The target was a LysR family transcriptional regulator from Glycomycetaceae, possibly a single domain of it.

Target sequence: MRHLECFLAVGEERHFGRAAERLGMEQPPLSQRIRRLEKELGAELFDRSGGQVALTAAGDVLMREAPALLRQHQRMRSLVKRAAETDPADPPRPWSAIY

Starting antibody Fv, each chain numbered sequentially: VH: EVQLVQSGAEVKKPGASVKVSCKASGYTFTDHFMYWVRQAPGQGLEWIGEIYPEIRWTNFNEKFKSRATLTVDTSTSTAYLELSSLRSEDTAVYYCARAGAGDYWGQGTLVTVSS VL: DIQMTQSPSSLSASVGDRVTITCKASQNVGSLLAWFQQKPGKAPKGLIYSASTLDSGVPSRFSGSGSGTDFTLTISSLQPEDFATYYCQQDSSYPLTFGQGTKVEIK

Structure prediction before any mutation:
């Protein structure tokens, strides 16, 4: 999922250097993560030819789809963590409990 | 336990701005999207936008995009919604909500816009 | 924008009744649909996510089904604490959108 986070940062900034700063990482590793993602998907996500970074048609699709995947992944992680914390002698808090 | 605690009610005049805070506890703040929803009196729910604190990525309902700003302070685990150029139709309860498992919501912040 | 249409807008029911609420999306949302319960003066509470997965601690009398455009929330035996307004929400496409709500009232 880190590849999708990196993708979203570059897609918003339209600049690899600024995205790297936002992510707290160096630009070469960021560029490598994006190229790896492009290879996995079989399509370029960014057009670098015009002096400015632009999204390709495939990149636009991923900008729309990636946030939903991240939300599902976050939900899955929370469920797994909650299940690992559950003890048969100390069951999950009832839904009716108010925070 | 997950909690989202919002700032108190606000009364504003048309044209003013409001900034609502949402302090999160009980989970890793940067692991989840935070979204903002409002509910006008007697009405349904309307999504304003979202922020992903890990990368500060934001997206907005186009209706609000020119007037809404979403920010976070990761050192205090606090999300903020700022809404400018307020109109009477912006009178609503504003909620923050953690997207993901549990779907935890703040208690709401009433913003009243009246002359 | 994906329009979410709930039916009915309101209903009256007795304790013990089976209640069925539908939610129709104007476009395919896959399984990316959640259900929320809201009581007057309170924040919404999550019931179901991913169309059919109960949120933690939600009573088993609640169930969700459907995919694509047609979704159903069912309460198998209505309890006094279930009188509330129910909302569906899609998180497949921006902007994220809610149904208009279904108010479940005491008969």
């Amino acid at each position: 999922m880190r590849h999708l986070e990196c993708f979203l940062a570059v897609g918003e900034e339209r600049h690899f250097g600024r995205a790297a700063e936002r992510l707290g990482m160096e630009q070469p590793p960021l560029s490598q993560r994006i190229r790896r993602l492009e290879k996995e998907l079989g399509a370029e996500l960014f057009d670098r030819s015009g002096g400015q970074v632009a999204l390709t048609a495939a990149g636009d699709v991923l900008m729309r789809e990636a946030p939903a995947l991240l939300r599902q992944h976050q939900r899955m992680r929370s469920l797994v963590k909650r299940a690992a914390e559950t003890d048969p002698a100390d069951p999950p808090r009832p839904w009716s409990a108010i925070y | 336990e997950v909690q989202l605690v919002q700032s108190g009610a606000e009364v504003k005049k048309p044209g003013a701005s409001v900034k609502v805070s949402c302090k999160a506890s009980g989970y890793t703040f940067t692991d989840h999207f935070m979204y903002w929803v409002r509910q006008a009196p007697g009405q349904g729910l309307e999504w304003i936008g979202e922020i992903y604190p890990e990368i500060r990525w934001t997206n907005f309902n186009e209706k609000f995009k020119s007037r809404a700003t979403l920010t976070v302070d990761t050192s205090t685990s606090t999300a903020y919604l700022e809404l400018s150029s307020l109109r009477s139709e912006d009178t609503a309860v504003y909620y923050c909500a953690r997207a993901g498992a549990g779907d935890y919501w703040g208690q709401g912040t009433l913003v009243t816009v009246s002359s | 924008d994906i329009q979410m249409t709930q039916s009915p807008s309101s209903l009256s029911a007795s304790v013990g009744d089976r209640v069925t609420i539908t939610c129709k999306a104007s476009q395919n949302v896959g399984s990316l649909l959640a259900w929320f319960q809201q009581k007057p003066g309170k924040a919404p509470k999550g019931l179901i996510y991913s169309a059919s997965t109960l949120d933690s601690g939600v009573p088993s009398r609640f169930s969700g089904s459907g995919s694509g455009t047609d979704f159903t929330l069912t309460i198998s035996s209505l309890q006094p604490e279930d009188f509330a307004t129910y909302y569906c929400q899609q998180d497949s496409s921006y902007p994220l959108t809610f149904g208009q709500g279904t108010k479940v009232e005491i008969k």

No binding was measured; all structures and outcomes here are computed predictions.

Trial 1 introduced heavy p.Glu54Lys in CDR-H2. Against the target, this variant was predicted to perform better than the starting design, and it became the working design. Glu54 had formed a salt bridge with target Arg2 while lying near the like-charged Glu5. Lysine reversed those relationships and also packed against Glu5, suggesting that Glu5 was the more useful partner. Heavy His32 lost its hydrogen bond to target Ser78.

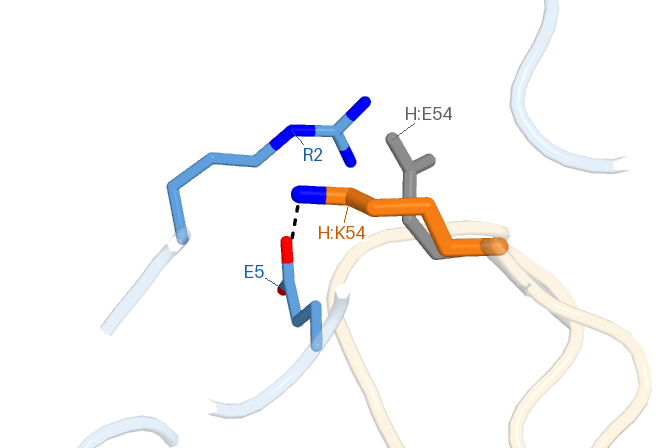
Heavy p.Glu54Lys beside target Arg2 and Glu5, with the old side chain gray, the new one orange and target residues blue. The close-ups each come from a single predicted structure, whose polar contacts are dashed; the text follows the consensus of the predictions, so the two can differ.

In trial 2, light p.Asp91Tyr in CDR-L3 likely lost on predicted binding against the working design. Asp91 had formed salt bridges with target Arg71 and Arg75, whereas tyrosine made no stable contact, and the pose shifted. These arginines apparently favored a compact, negatively charged partner.

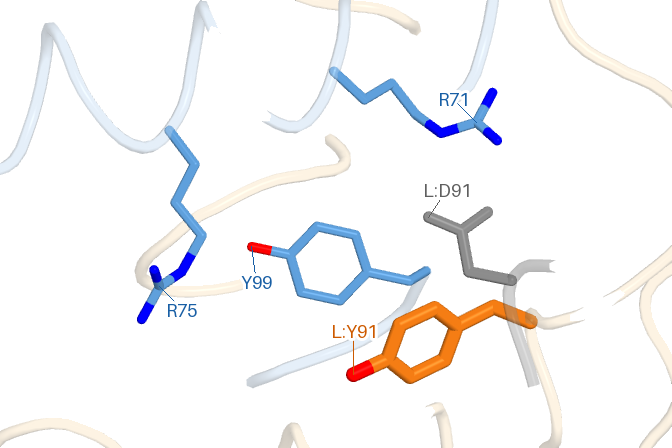
Light p.Asp91Tyr with target Arg71 and Arg75.

Trial 3 tested light p.Leu96Trp in CDR-L3. All told, the variant was predicted to bind about as strongly as the working design and was not kept. Tryptophan packed against target Arg71, which leucine had only grazed, but heavy Tyr35 lost its contacts with that arginine, possibly cancelling the gain.

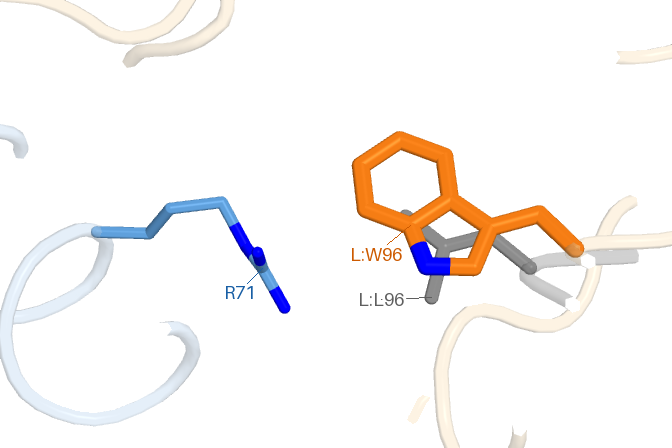
Light p.Leu96Trp with target Arg71.

In trial 4, the light framework variant p.Tyr49Trp was predicted to perform on par with the working design and was set aside. The larger ring retained packing on target Arg75 and Leu79 and reached Gln72. Heavy Asp103 and light Asp55 gained salt bridges to Arg75, yet these additions brought no evident benefit.

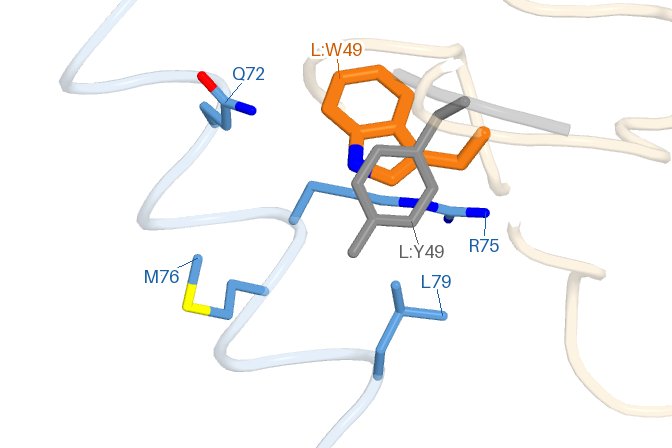
Light p.Tyr49Trp with target Gln72, Arg75 and Leu79.

Trial 5 combined heavy p.Tyr35Lys, heavy p.Ile55Thr and light p.Leu32Thr. Against the working design, the combination lost heavily on predicted binding and could not be placed reliably on the target. Tyr35 had contacted target Arg71, Ile55 had packed on Glu5, Leu8 and Leu23, and Leu32 on Gln72. A positive charge near Arg71 and reduced hydrophobic surface were both plausible, unseparated causes.

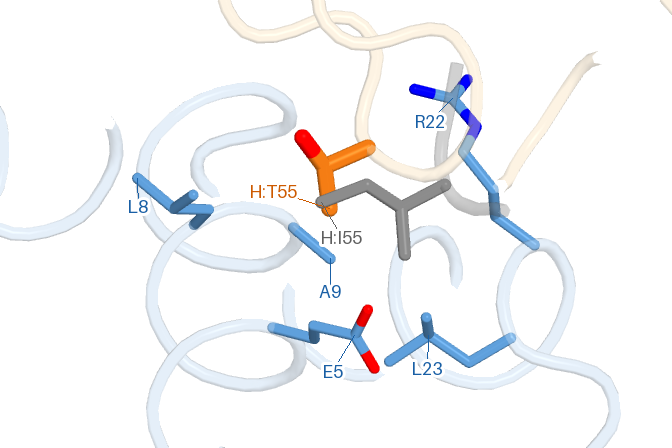
Heavy p.Ile55Thr with target Glu5, Leu8, Arg22 and Leu23.

Trial 6 combined heavy p.Phe33Pro, heavy p.Gly102Met and light p.Leu96Ile. Overall, the variant was predicted to bind far more weakly, and its pose was uncertain. Gly102 and Leu96 had been marginal contacts, whereas Phe33 in CDR-H1 had packed on target Pro67, Leu70, Arg71 and Gln74, with a backbone hydrogen bond to Gln74. Proline lacks both the aromatic ring and a backbone NH, making it a suspect, though not an isolated one.

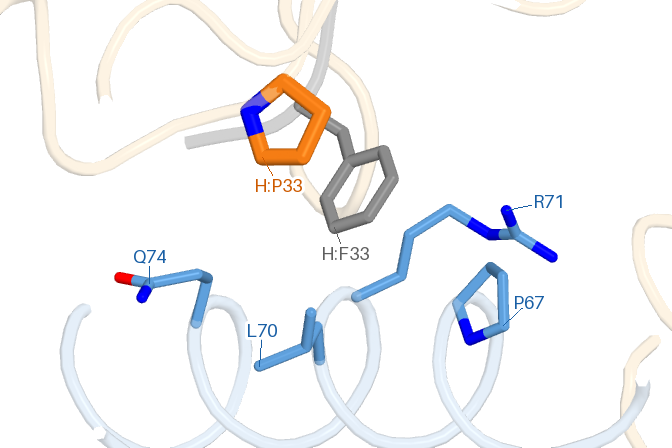
Heavy p.Phe33Pro with target Pro67, Leu70, Arg71 and Gln74.

In trial 7, the heavy p.Phe33Leu variant was predicted to perform far worse than the working design. Leucine kept the backbone bond to target Gln74 and the packing on Arg71, but no longer packed on Pro67, Leu70 or Gln74. Heavy Ile55 also lost its backbone bond to target Arg22. Hydrophobicity alone seemed insufficient without the broad ring.

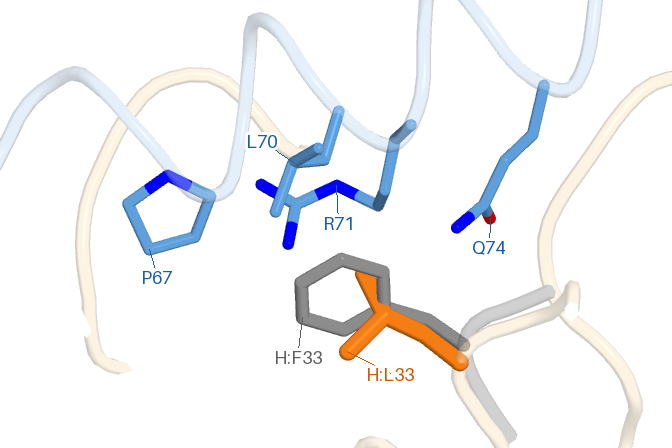
Heavy p.Phe33Leu with target Pro67, Leu70, Arg71 and Gln74.

Trial 8 combined heavy p.Asp31Asn, light p.Leu32Val and light p.Tyr49Trp. Against the working design, this set likely lost on predicted binding. Asn31 preserved the backbone bond to target Gln74 and Trp49 still packed on Arg75 and Leu79, but the shorter Val32 hardly reached Gln72. Since p.Tyr49Trp alone had been neutral, the reduced packing or the removed charge may have been responsible.

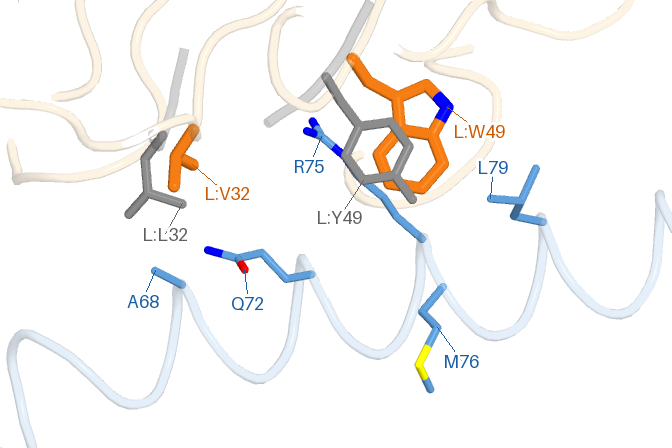
Light p.Tyr49Trp and p.Leu32Val with target Gln72, Arg75 and Leu79.

Trial 9 combined heavy p.Gly102Arg, light p.Leu32Glu and light p.Tyr94Lys. Taken together, these edits were predicted to weaken binding greatly. Arg102 remained peripheral to target Arg82, and Glu32 gave up the packing on Gln72. Lys94 replaced a hydrogen bond to target Arg71 with a nearby like charge, and heavy Phe33 lost its backbone bond to Gln74. Repulsion may have contributed, but no edit was tested separately.

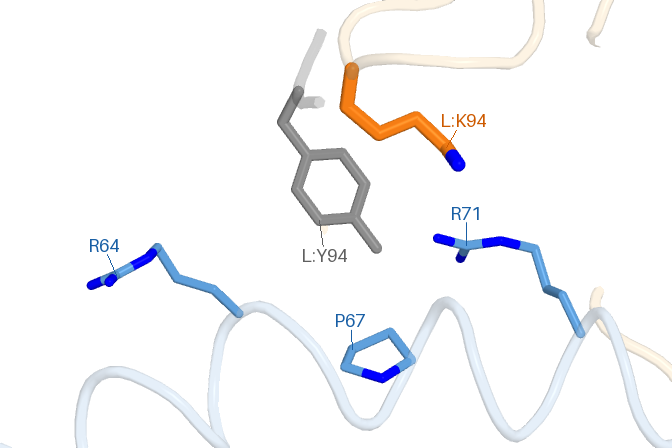
Light p.Tyr94Lys with target Arg64, Pro67 and Arg71.

In trial 10, the light p.Tyr49Phe variant was predicted to perform about as well as the working design and was not adopted. Phenylalanine packed on target Arg75 and Leu79 as tyrosine had, suggesting that the hydroxyl was dispensable.

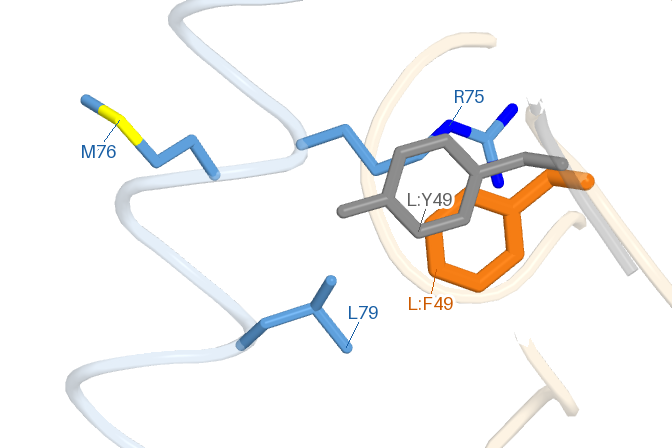
Light p.Tyr49Phe with target Arg75 and Leu79.

Trial 11 combined heavy p.Trp57Gln, light p.Ser56Gly and light p.Tyr94Gln. Against the working design, the set likely tied on predicted binding and was not retained. Gln57 kept packing on target Leu8 and Glu12 but lost Pro67, and Gly56 lost contact with Arg82. Gln94 hydrogen-bonded to the target Arg64 backbone instead of Arg71. New bonds from heavy Thr58 to Glu12 and heavy Gly100 to Arg75 may have offset the losses.

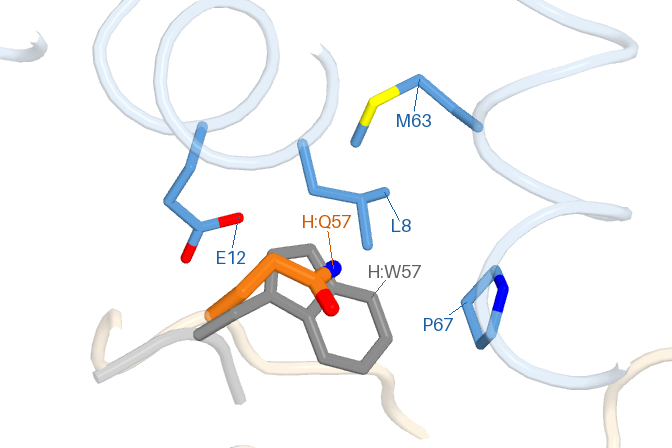
Heavy p.Trp57Gln with target Leu8, Glu12 and Pro67.

Trial 12 tested heavy p.Trp57Phe in CDR-H2. All told, the variant was predicted to bind more strongly, and it became the working design. Phenylalanine retained target Leu8, Glu12 and Pro67 and added Met63, while heavy Thr58 gained a backbone bond to Glu12. The smaller ring may have fitted this largely hydrophobic patch better, although heavy Tyr35 lost its Arg71 contacts.

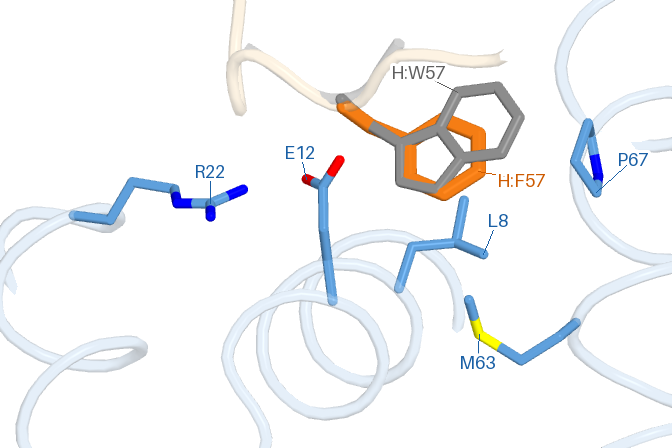
Heavy p.Trp57Phe with target Leu8, Glu12, Met63 and Pro67.

In trial 13, the heavy p.Phe33Ser variant was predicted to perform far worse than the working design. Serine kept the backbone bond to target Gln74 and added a side-chain bond, but lost all packing on Pro67, Leu70 and Arg71. Polar contacts apparently could not replace the ring.

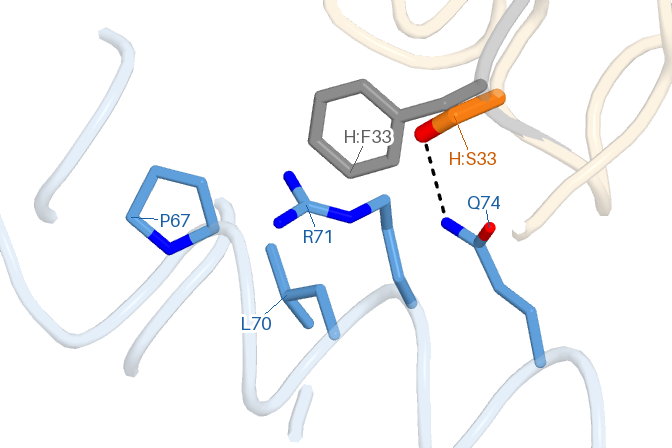
Heavy p.Phe33Ser with target Pro67, Leu70, Arg71 and Gln74.

Trial 14 combined heavy p.Phe57Ile, p.Gly100Trp and p.Tyr104Phe. Against the working design, the combination lost by a wide margin on predicted binding. Ile57 no longer reached target Met63 or Pro67, and Phe104 lost a faint contact with Arg82. Trp100 packed on target Arg75, but light Tyr49 lost Leu79. Bulk in CDR-H3 may have disturbed the fit, though the individual effects were unresolved.

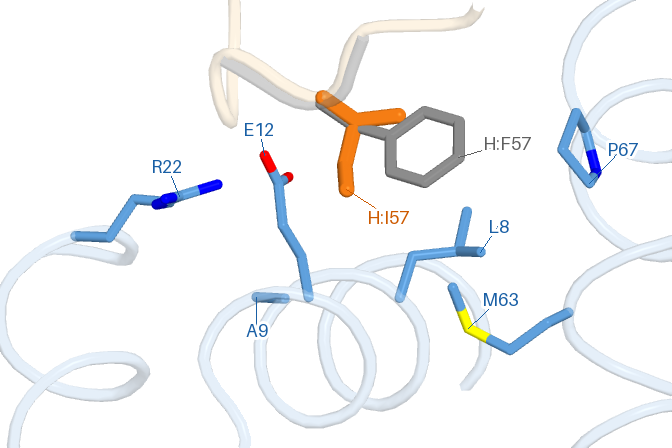
Heavy p.Phe57Ile with target Leu8, Glu12, Met63 and Pro67.

Trial 15 combined heavy p.His32Phe, light p.Tyr49Asn and light p.Leu96Trp. On balance, the variant was predicted to bind more strongly, and all three edits were kept. Phe32 and Trp96 packed on target Gln74 and Arg71, respectively, like their predecessors, while Asn49 lost Leu79 and only brushed Arg75. Light Ser50 gained a hydrogen bond to Gln72, light Leu54 a backbone bond to Arg82, and light Asp91 packing on Arg71. These neighboring gains might explain the result, but no single edit could be credited.

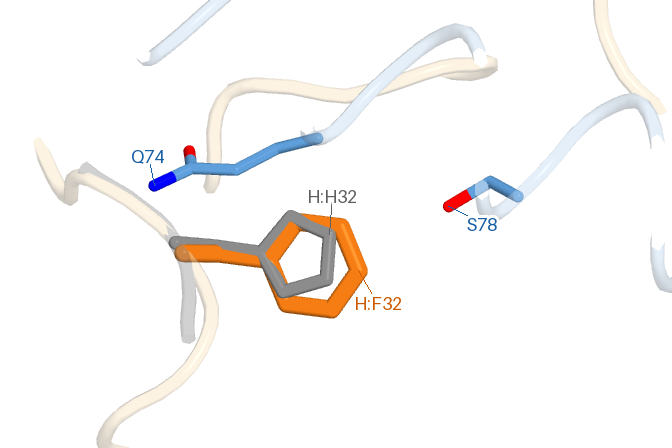
Heavy p.His32Phe with target Gln74 and Ser78.

This variant was the best overall, carrying heavy p.His32Phe, p.Glu54Lys and p.Trp57Phe with light p.Tyr49Asn and p.Leu96Trp. Its modelled interface was confident, and it was predicted to bind far better than the starting design.

Final sequence: VH: EVQLVQSGAEVKKPGASVKVSCKASGYTFTDFFMYWVRQAPGQGLEWIGEIYPKIRFTNFNEKFKSRATLTVDTSTSTAYLELSSLRSEDTAVYYCARAGAGDYWGQGTLVTVSS VL: DIQMTQSPSSLSASVGDRVTITCKASQNVGSLLAWFQQKPGKAPKGLINSASTLDSGVPSRFSGSGSGTDFTLTISSLQPEDFATYYCQQDSSYPWTFGQGTKVEIK

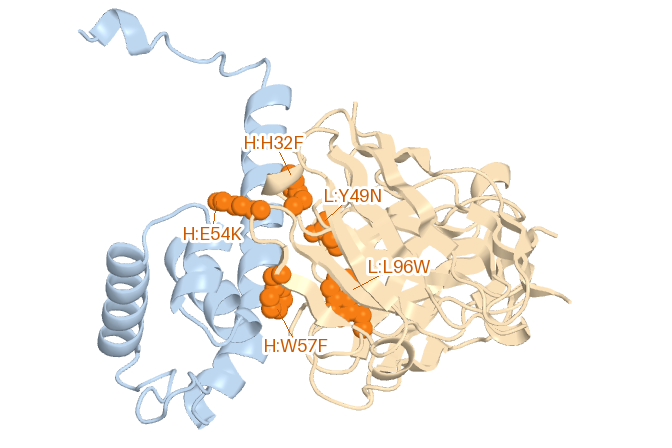
The final complex, with the target pale blue, the binder pale orange and side chains that differ from the start as orange spheres.

The predictions favored aromatic packing against this helical surface, supported by matched charges. The clearest preferences were phenylalanine at heavy 33, covering target Pro67, Leu70, Arg71 and Gln74, and aspartate at light 91, pairing with Arg71 and Arg75. Heavy Glu50 also paired with Arg71 in the final model. CDR-H2 did best with lysine at 54 facing target Glu5 and phenylalanine at 57 against Leu8 and Pro67. Hydrophobic heavy Ile55 and light Leu32 appeared worth keeping, although they were changed only in combinations. Light 49 tolerated different aromatic rings and, alongside other edits, asparagine.

The predictions argued against smaller side chains at heavy 33, against replacing the light 91 carboxylate with a neutral ring and, more tentatively, against lysine near target Arg71. Additional contacts alone did not reliably improve predicted binding.